An isoleucine on one of the target's helices sat in the middle of this binding site, with a methionine and an alanine nearby and charged side chains around the edge. The target was a DUF4303 domain-containing protein from Eikenella, or possibly one domain of it, and the binder was a helical miniprotein of 69 residues. Every structure and binding effect described here was computed, and none was measured.

Target sequence: MIKNILFQAVKDDFLQLAKLAKGREIYGCTLVTGSDFGNVAMKIAVYTKRNREPNWYADEWELDSSDLSSSALSEVDKKIMARLIEKQECLKNDMLPLFVGALKELKNFLGGQEIADAGRICFFVSVIDDDGSVEAQTAQELNSNAIFQAFSSR

Starting binder: MPFLKFAEIDGHMEGKSPSEKADILEEMLKEILEALKNGDDEFLSQFPKEEIRELVRLYRKYRKKKEEQ

Modelled complex:
Amino acid sequence: MIKNILFQAVKDDFLQLAKLAKGREIYGCTLVTGSDFGNVAMKIAVYTKRNREPNWYADEWELDSSDLSSSALSEVDKKIMARLIEKQECLKNDMLPLFVGALKELKNFLGGQEIADAGRICFFVSVIDDDGSVEAQTAQELNSNAIFQAFSSR
Amino acid sequence: MPFLKFAEIDGHMEGKSPSEKADILEEMLKEILEALKNGDDEFLSQFPKEEIRELVRLYRKYRKKKEEQ
């Protein structure tokens, strides 16, 4: 049910955040959720003029879909929260594959676009207050070996 | 964190059994769920996402304690 609207919202919000990047090179894209997987937002990372060293800690990234005035992910977020209330259990088994799938579809979409070079972006799922295992696992699944090696030596 | 909502919840829950606490939280969550389904953004503005997640966590906690008796 939620899959198609999540995939579209991820694309829409990425495009909005990319406009705010104002031509800076995007090197990171993550879907951020809590430990119960009952919410979603997107963050992207851009290089700055002074610092070409990637920062892989998404809580420090400036471009956040929750700051957008018309975020499509904010509507999907409400639907996920309603499901958390209804199920009253952690949603990881249902939602993690959907978040990974959405990032795969975004990566495919960006392969045909000039706004960002998907082959130079590290995609992963971030979990607040987690031990980093989901981040590492999803980064390994979603990226080339070269990008994953850069992410994992962080 | 939504400390204001916690302060209100703490006052309503003071001195109550786990079963009574679960009932209070269940009623609050039913209203929030209805608002999410209806897109009632004015009502939802009273509950930041972090508060809703904490209410769900607390409800699970007290429901579980009731069932362990």

That isoleucine was the target's I85. In the starting model, the binder's second helix laid L29, I32, L33 and L36 along the target helix that carried it. The binder's fourth helix ran alongside, reaching from the target's D77 and D36 to its loop residue Q88. Each mutant below was made from the best design so far and compared with it.

## Lysine at position 33

L33->K was expected to strengthen the complex with the target. On the binder's second helix, L33 had rested against the target's A82, I85 and E86. The lysine kept A82 and I85, while elsewhere the binder's K49 picked up the target's N39 and R53 let go of the target's G34.

Lysine has a long hydrocarbon stem with a positive tip, so it can cover a greasy surface and still end in water. That plausibly suited a spot beside the acidic E86, although this model showed no salt bridge between them. K33 was carried forward.

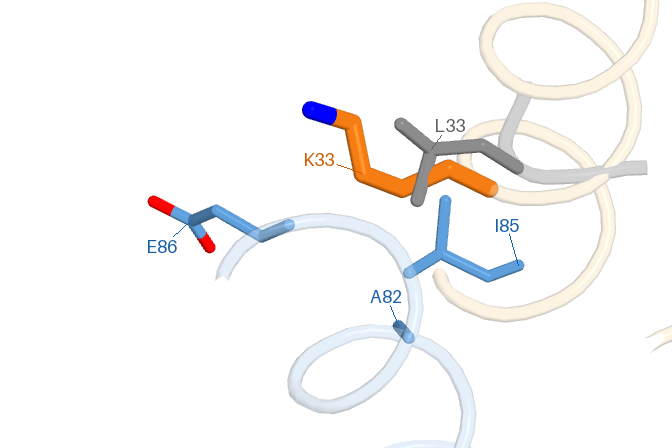
L33->K beside the target's A82, I85 and E86, with the old side chain in gray, the new one in orange and target residues in blue. Dashes in these pictures mark polar contacts in a single prediction; the discussion ignores those that don't recur across predictions.

## Lysine at position 60

R60->K in the binder also improved predicted binding. On the fourth helix, R60 had leaned against the target's Q88 and donated a hydrogen bond to its backbone, and the lysine did both as well. Either side chain can offer a positive tip to a backbone carbonyl, so the contacts did not explain the gain. K60 joined K33 in the best design so far.

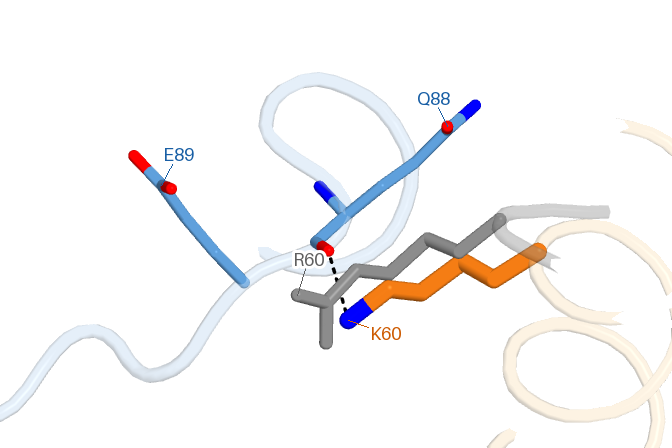
R60->K near the target's Q88 and E89.

## Lysine at position 29

The L29->K mutant looked like a far worse binder in the prediction. The binder's L29, on the second helix, had sat against the target's I85. The lysine still reached I85 and even added a hydrogen bond to the target's Q88, but the binder's K33 lost its own contact with I85.

A new hydrogen bond was evidently not enough. Leucine's branched, nonpolar end probably fitted against I85 in a way that a slender, charged chain could not. L29 stayed.

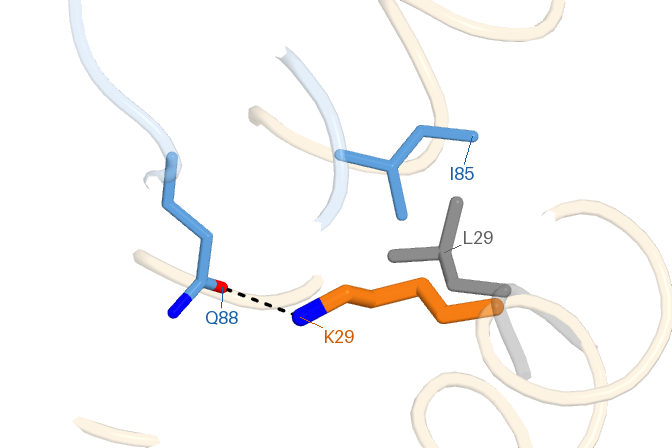
L29->K with the target's I85 and Q88.

## Positions 32 and 44

Once I32->F + L44->I was introduced, the modelled interaction weakened sharply. The binder's position 32, on the second helix, still touched the target's I85, and position 44, on the third, still touched the target's K78. The losses came on the fourth helix, where K49 left the target's N39 and I52 left M81.

A bulky ring, or a branch moved closer to the backbone, may have shifted how the helices sat together. The two mutations arrived as a pair, so neither could be blamed alone, and both were dropped.

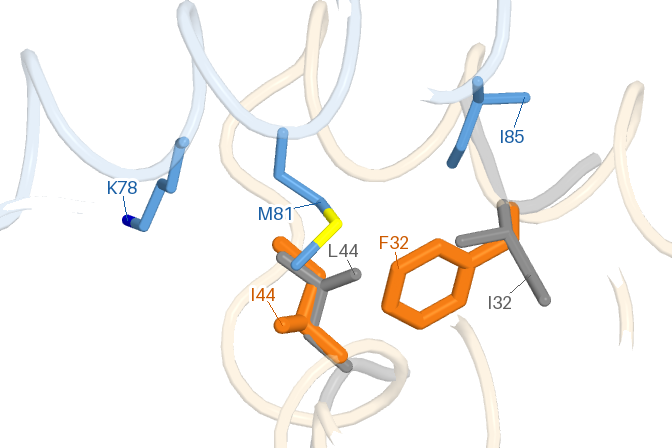
I32->F + L44->I near the target's K78, M81 and I85.

## Glutamate at position 36

Swapping in L36->E gave a much weaker predicted binder. From the second helix, the binder's L36 had nestled among the target's K78, M81 and A82. With glutamate there, the binder could no longer be placed reliably on the target, so there were no new contacts to read.

The stem of K78 and the side chains of M81 and A82 formed a largely nonpolar seat. Burying a carboxylate in such a place is costly, which probably outweighed any attraction to the lysine's charge. The leucine was retained.

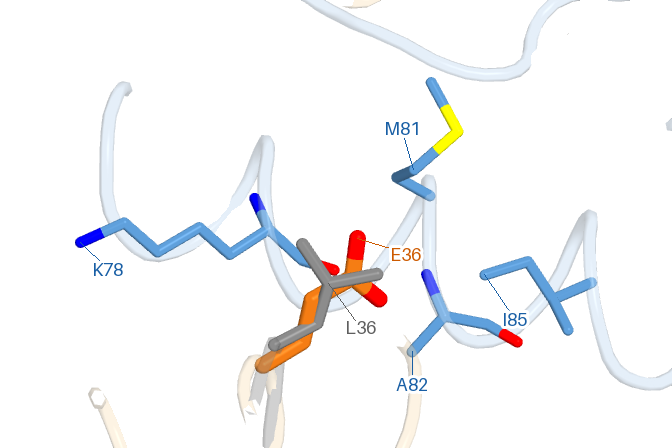
L36->E, laid onto the earlier design's pose, among the target's K78, M81, A82 and I85.

## Isoleucine at position 63

R63->I was expected to leave the complex about as strong as before. Near the end of the binder's fourth helix, R63 had hydrogen-bonded to the target's Q88, whereas the isoleucine made no lasting contact. A hydrogen bond at an exposed edge competes with water and is often worth little, which may be why this one was hardly missed. With nothing gained, the best design so far kept R63.

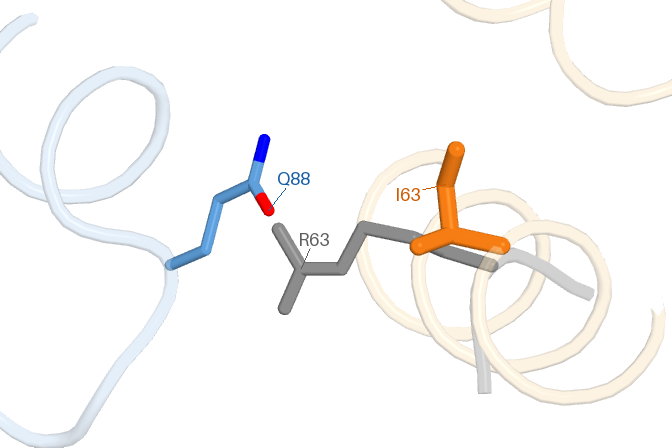
R63->I next to the target's Q88.

## Valine at position 36

L36->V in the binder cut predicted binding heavily. Leucine's contacts with the target's K78, M81 and A82 gave way to a complex too uncertain to interpret.

Valine is nonpolar, so unwanted charge could not account for this result. It is shorter than leucine and branches right beside the backbone, which also makes it less comfortable in a helix. The seat seemed to need reach and shape as well as hydrophobicity, and L36 remained.

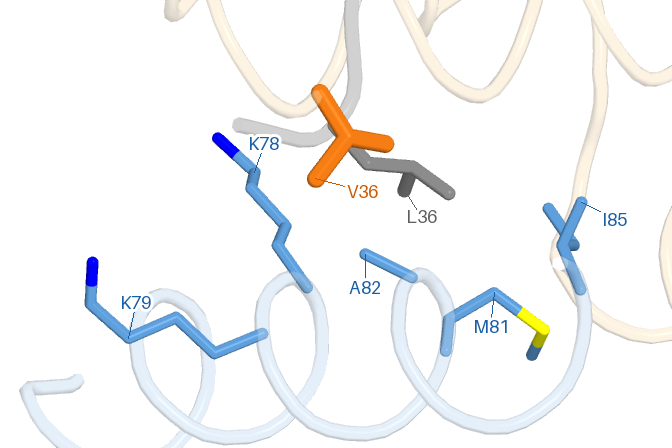
L36->V with the target's K78, K79, M81, A82 and I85.

## Positions 36 and 59

The L36->Q + Y59->I mutant was predicted to bind far worse than the best design so far. The binder's L36 had occupied its seat among the target's K78, M81 and A82, and Y59, on the fourth helix, had lain against the target's Q88. The mutant had no dependable binding pose.

Glutamine has the length that valine lacks, but its polar end would be poorly matched to that surface. This fitted the other results at position 36, though losing the tyrosine ring could also have contributed. Neither mutation was kept.

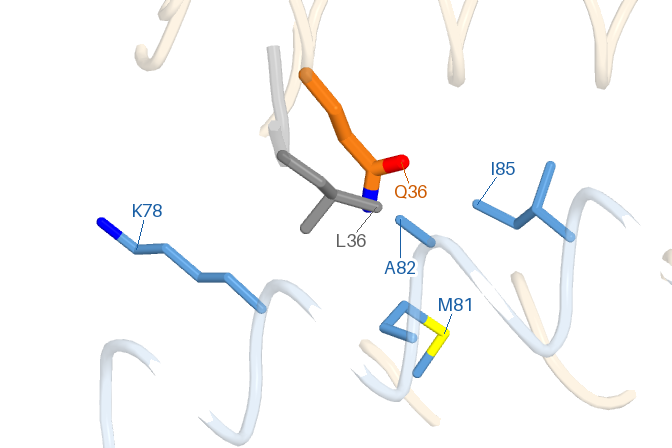
L36->Q facing the target's K78, M81, A82 and I85.

## Positions 26 and 46

With E26->N + Q46->L in place, the computed interaction stayed about the same. The binder's position 26, on the second helix, and position 46, on the third, had no persistent contact with the target before or after. Removing a charge and adding a greasy side chain away from the interface had little net effect, and the pair was not adopted.

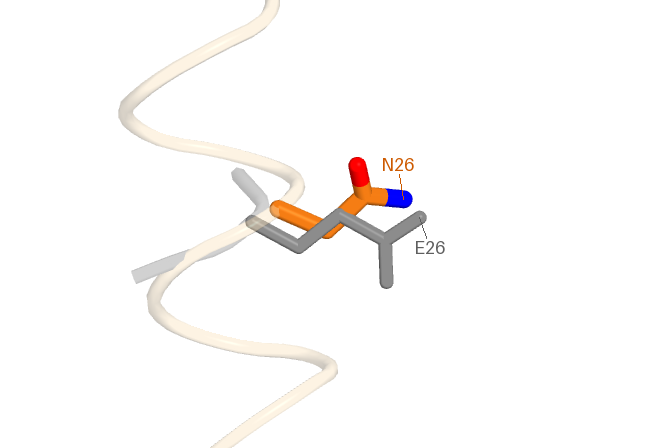
E26->N, with no target residue close enough to be drawn.

## Positions 33 and 39

Putting in K33->E + G39->A left the binder weaker in the prediction. Like the lysine, the binder's E33 lay against the target's A82 and I85, but it brought a negative charge close to the target's E86. In a binder loop, G39 had only grazed the target's K78, and the alanine grazed both E75 and K78. The binder's V56 also lost contact with the target's Q88.

Repulsion from E86 was a likely cause, though replacing a flexible loop glycine could have had its own cost. Both mutations were discarded.

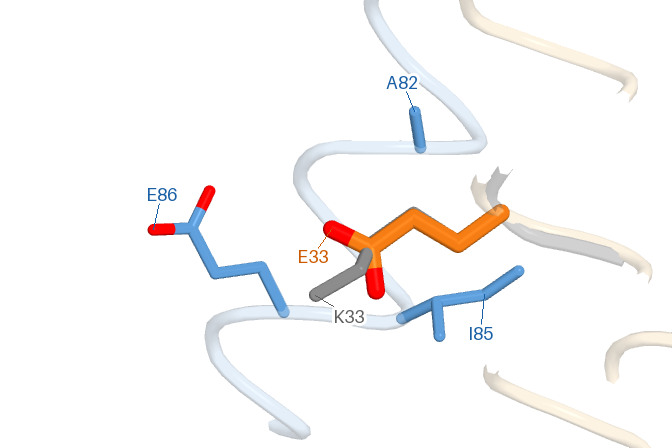
K33->E beside the target's A82, I85 and E86.

## Threonine at position 52

I52->T was expected to weaken the complex. The binder's I52, on the fourth helix, had spanned the target's M81 and I85. Threonine still touched both, and the binder's K49 settled more closely against the target's D77.

Threonine branches like isoleucine but is smaller and carries a hydroxyl. It presumably covered these two nonpolar residues less well, even though its partners were the same. I52 was kept.

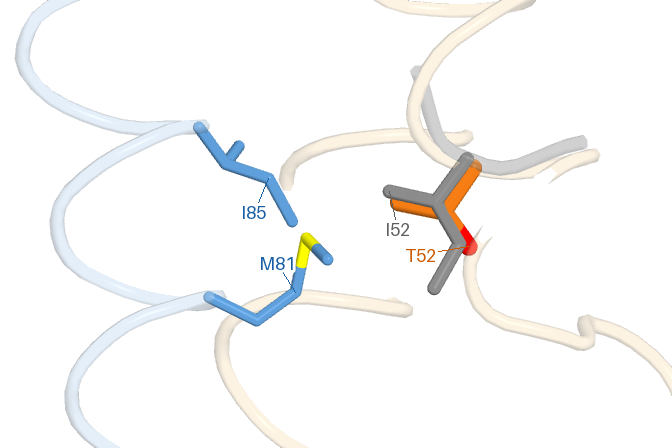
I52->T against the target's M81 and I85.

## Isoleucine at position 29

L29->I in the binder brought a large drop in predicted binding. Where leucine had rested firmly on the target's I85, isoleucine only brushed it. The binder's I32 also lost I85, and K33 lost the target's A82.

Leucine and isoleucine have the same atoms and differ only in where they branch. Taken with the lysine mutant, this suggested that leucine's particular shape helped seat the whole second helix, since both replacements disturbed neighboring contacts. The design held on to L29.

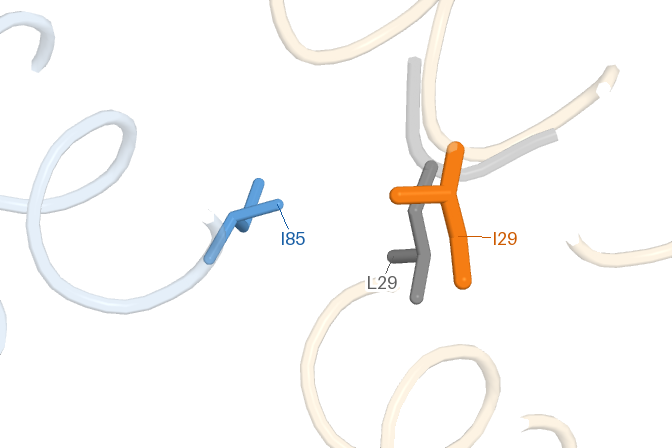
L29->I next to the target's I85.

## Alanine at position 32

The I32->A mutant came out as a far poorer predicted binder. The binder's I32 had pressed against the target's I85, which alanine's lone methyl could hardly reach, and K49 again lost the target's N39.

Trimming the side chain probably left a gap beside I85. The earlier phenylalanine hinted that extra bulk was no answer either, although it had not been tested alone. I32 stayed in place.

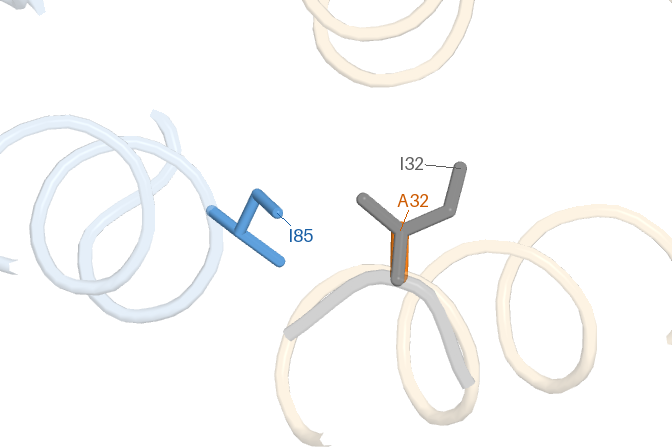
I32->A opposite the target's I85.

## Positions 41 and 49

After D41->E + K49->H, the modelled interaction was essentially unaltered. On the binder's third helix, either acid at position 41 formed a salt bridge with the target's K78 while sitting near the like-charged E75. On the fourth, H49 kept the lysine's contacts with the target's N39 and M81, and replaced its salt bridge to D77 with a hydrogen bond.

Each new residue did much the same job as the old, which probably explained the tolerance. The best design so far retained D41 and K49.

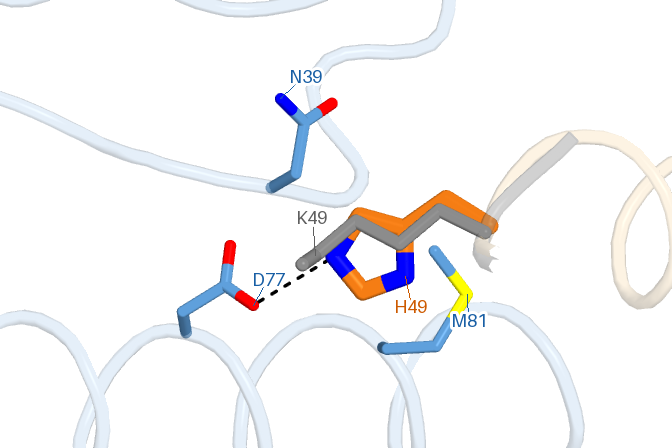
K49->H with the target's N39, D77 and M81.

## Leucine at position 33

Swapping in K33->L lowered the binder's predicted affinity. This restored the starting residue, now in a design containing K60. The lysine had touched the target's A82 and I85, whereas the leucine touched A82 and E86. The binder's K37 regained a salt bridge with E86, but that did not make up the difference.

The result agreed with the first mutant: this border between nonpolar and acidic surface seemed to suit lysine better than leucine. K33 was retained.

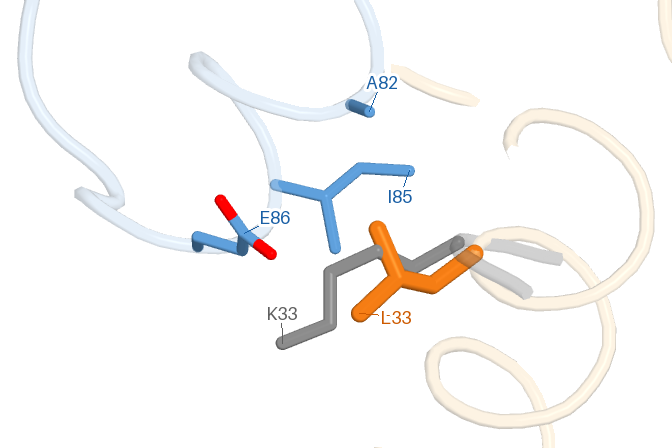
K33->L beside the target's A82, I85 and E86.

## Positions 3 and 26

F3->S + E26->N was expected to strengthen the complex. Neither the binder's position 3, in a loop near the start of the chain, nor position 26, on the second helix, held a contact with the target before or after, so the contacts offered no explanation.

An indirect effect on the binder's fold or overall charge was possible. E26->N had appeared in an earlier neutral pair, but neither mutation was tested alone, so the credit belonged to the combination. Both were carried forward.

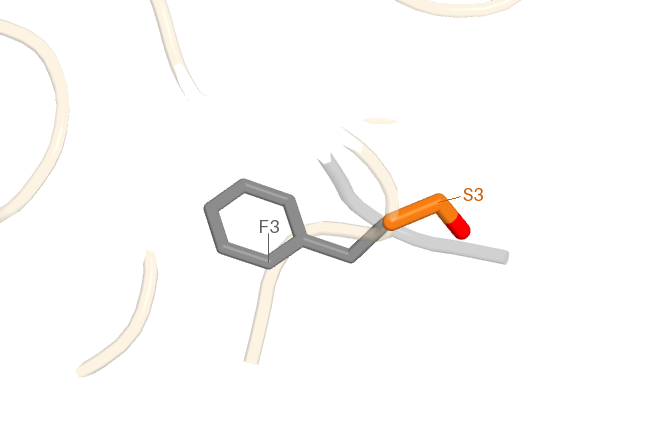
F3->S, with no target residue near enough to be shown.

## Alanine at position 53

R53->A in the binder weakened predicted binding. From the fourth helix, R53 had lain along the target's D36, formed a salt bridge with it and hydrogen-bonded to the target's N39. Alanine only skimmed D36 and the target's L84. The binder's R57 took over the salt bridge and K49 moved against the target's D77, but K60 lost its grip on the target's Q88, backbone hydrogen bond included.

The arginine seemed to provide more than charge, perhaps steadying the fourth helix against the target's loop. R53 was kept.

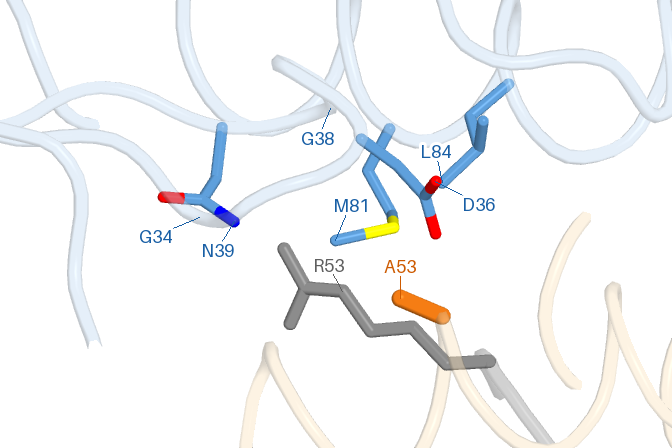
R53->A near the target's G34, D36, G38, N39, M81 and L84.

## What the target favored

The overall best design carried F3->S + E26->N + L33->K + R60->K and was predicted to bind far better than the starting one. Its interface was modelled with confidence, and here the binder's K33 did form a salt bridge with the target's E86.

Final binder: MPSLKFAEIDGHMEGKSPSEKADILNEMLKEIKEALKNGDDEFLSQFPKEEIRELVRLYKKYRKKKEEQ

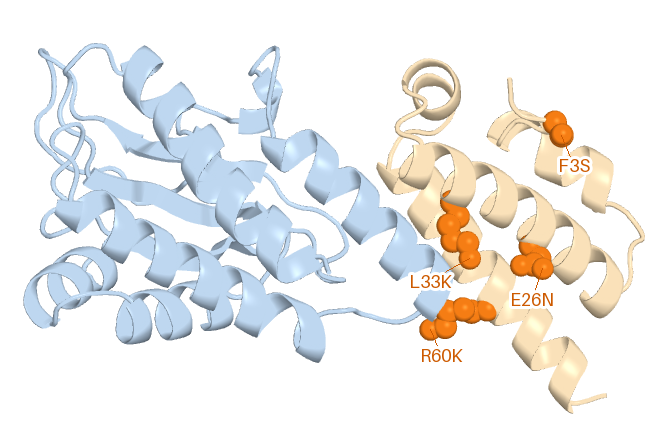
The final complex, with the target in pale blue, the binder in pale orange and the side chains that differ from the start as orange spheres.

The predictions favored a closely fitted nonpolar center. That meant binder L29 and I32 against the target's I85, I52 across M81 and I85, and L36 in the seat formed by K78, M81 and A82. Smaller, polar or charged replacements fared badly there, and at position 29 so did merely moving a branch.

Around that center, they favored long positive side chains on the binder: lysine at 33 beside the target's E86, arginine at 53 for the target's D36 and N39, and lysine at 60 for the backbone of Q88. Binder positions 41 and 49 accepted a pair of substitutes that preserved polar links to the target's K78 and D77, and the hydrogen bond from 63 appeared dispensable. The things to avoid were gaps or polar groups in the center, the loss of arginine at 53 and, probably, a negative charge facing the target's E86.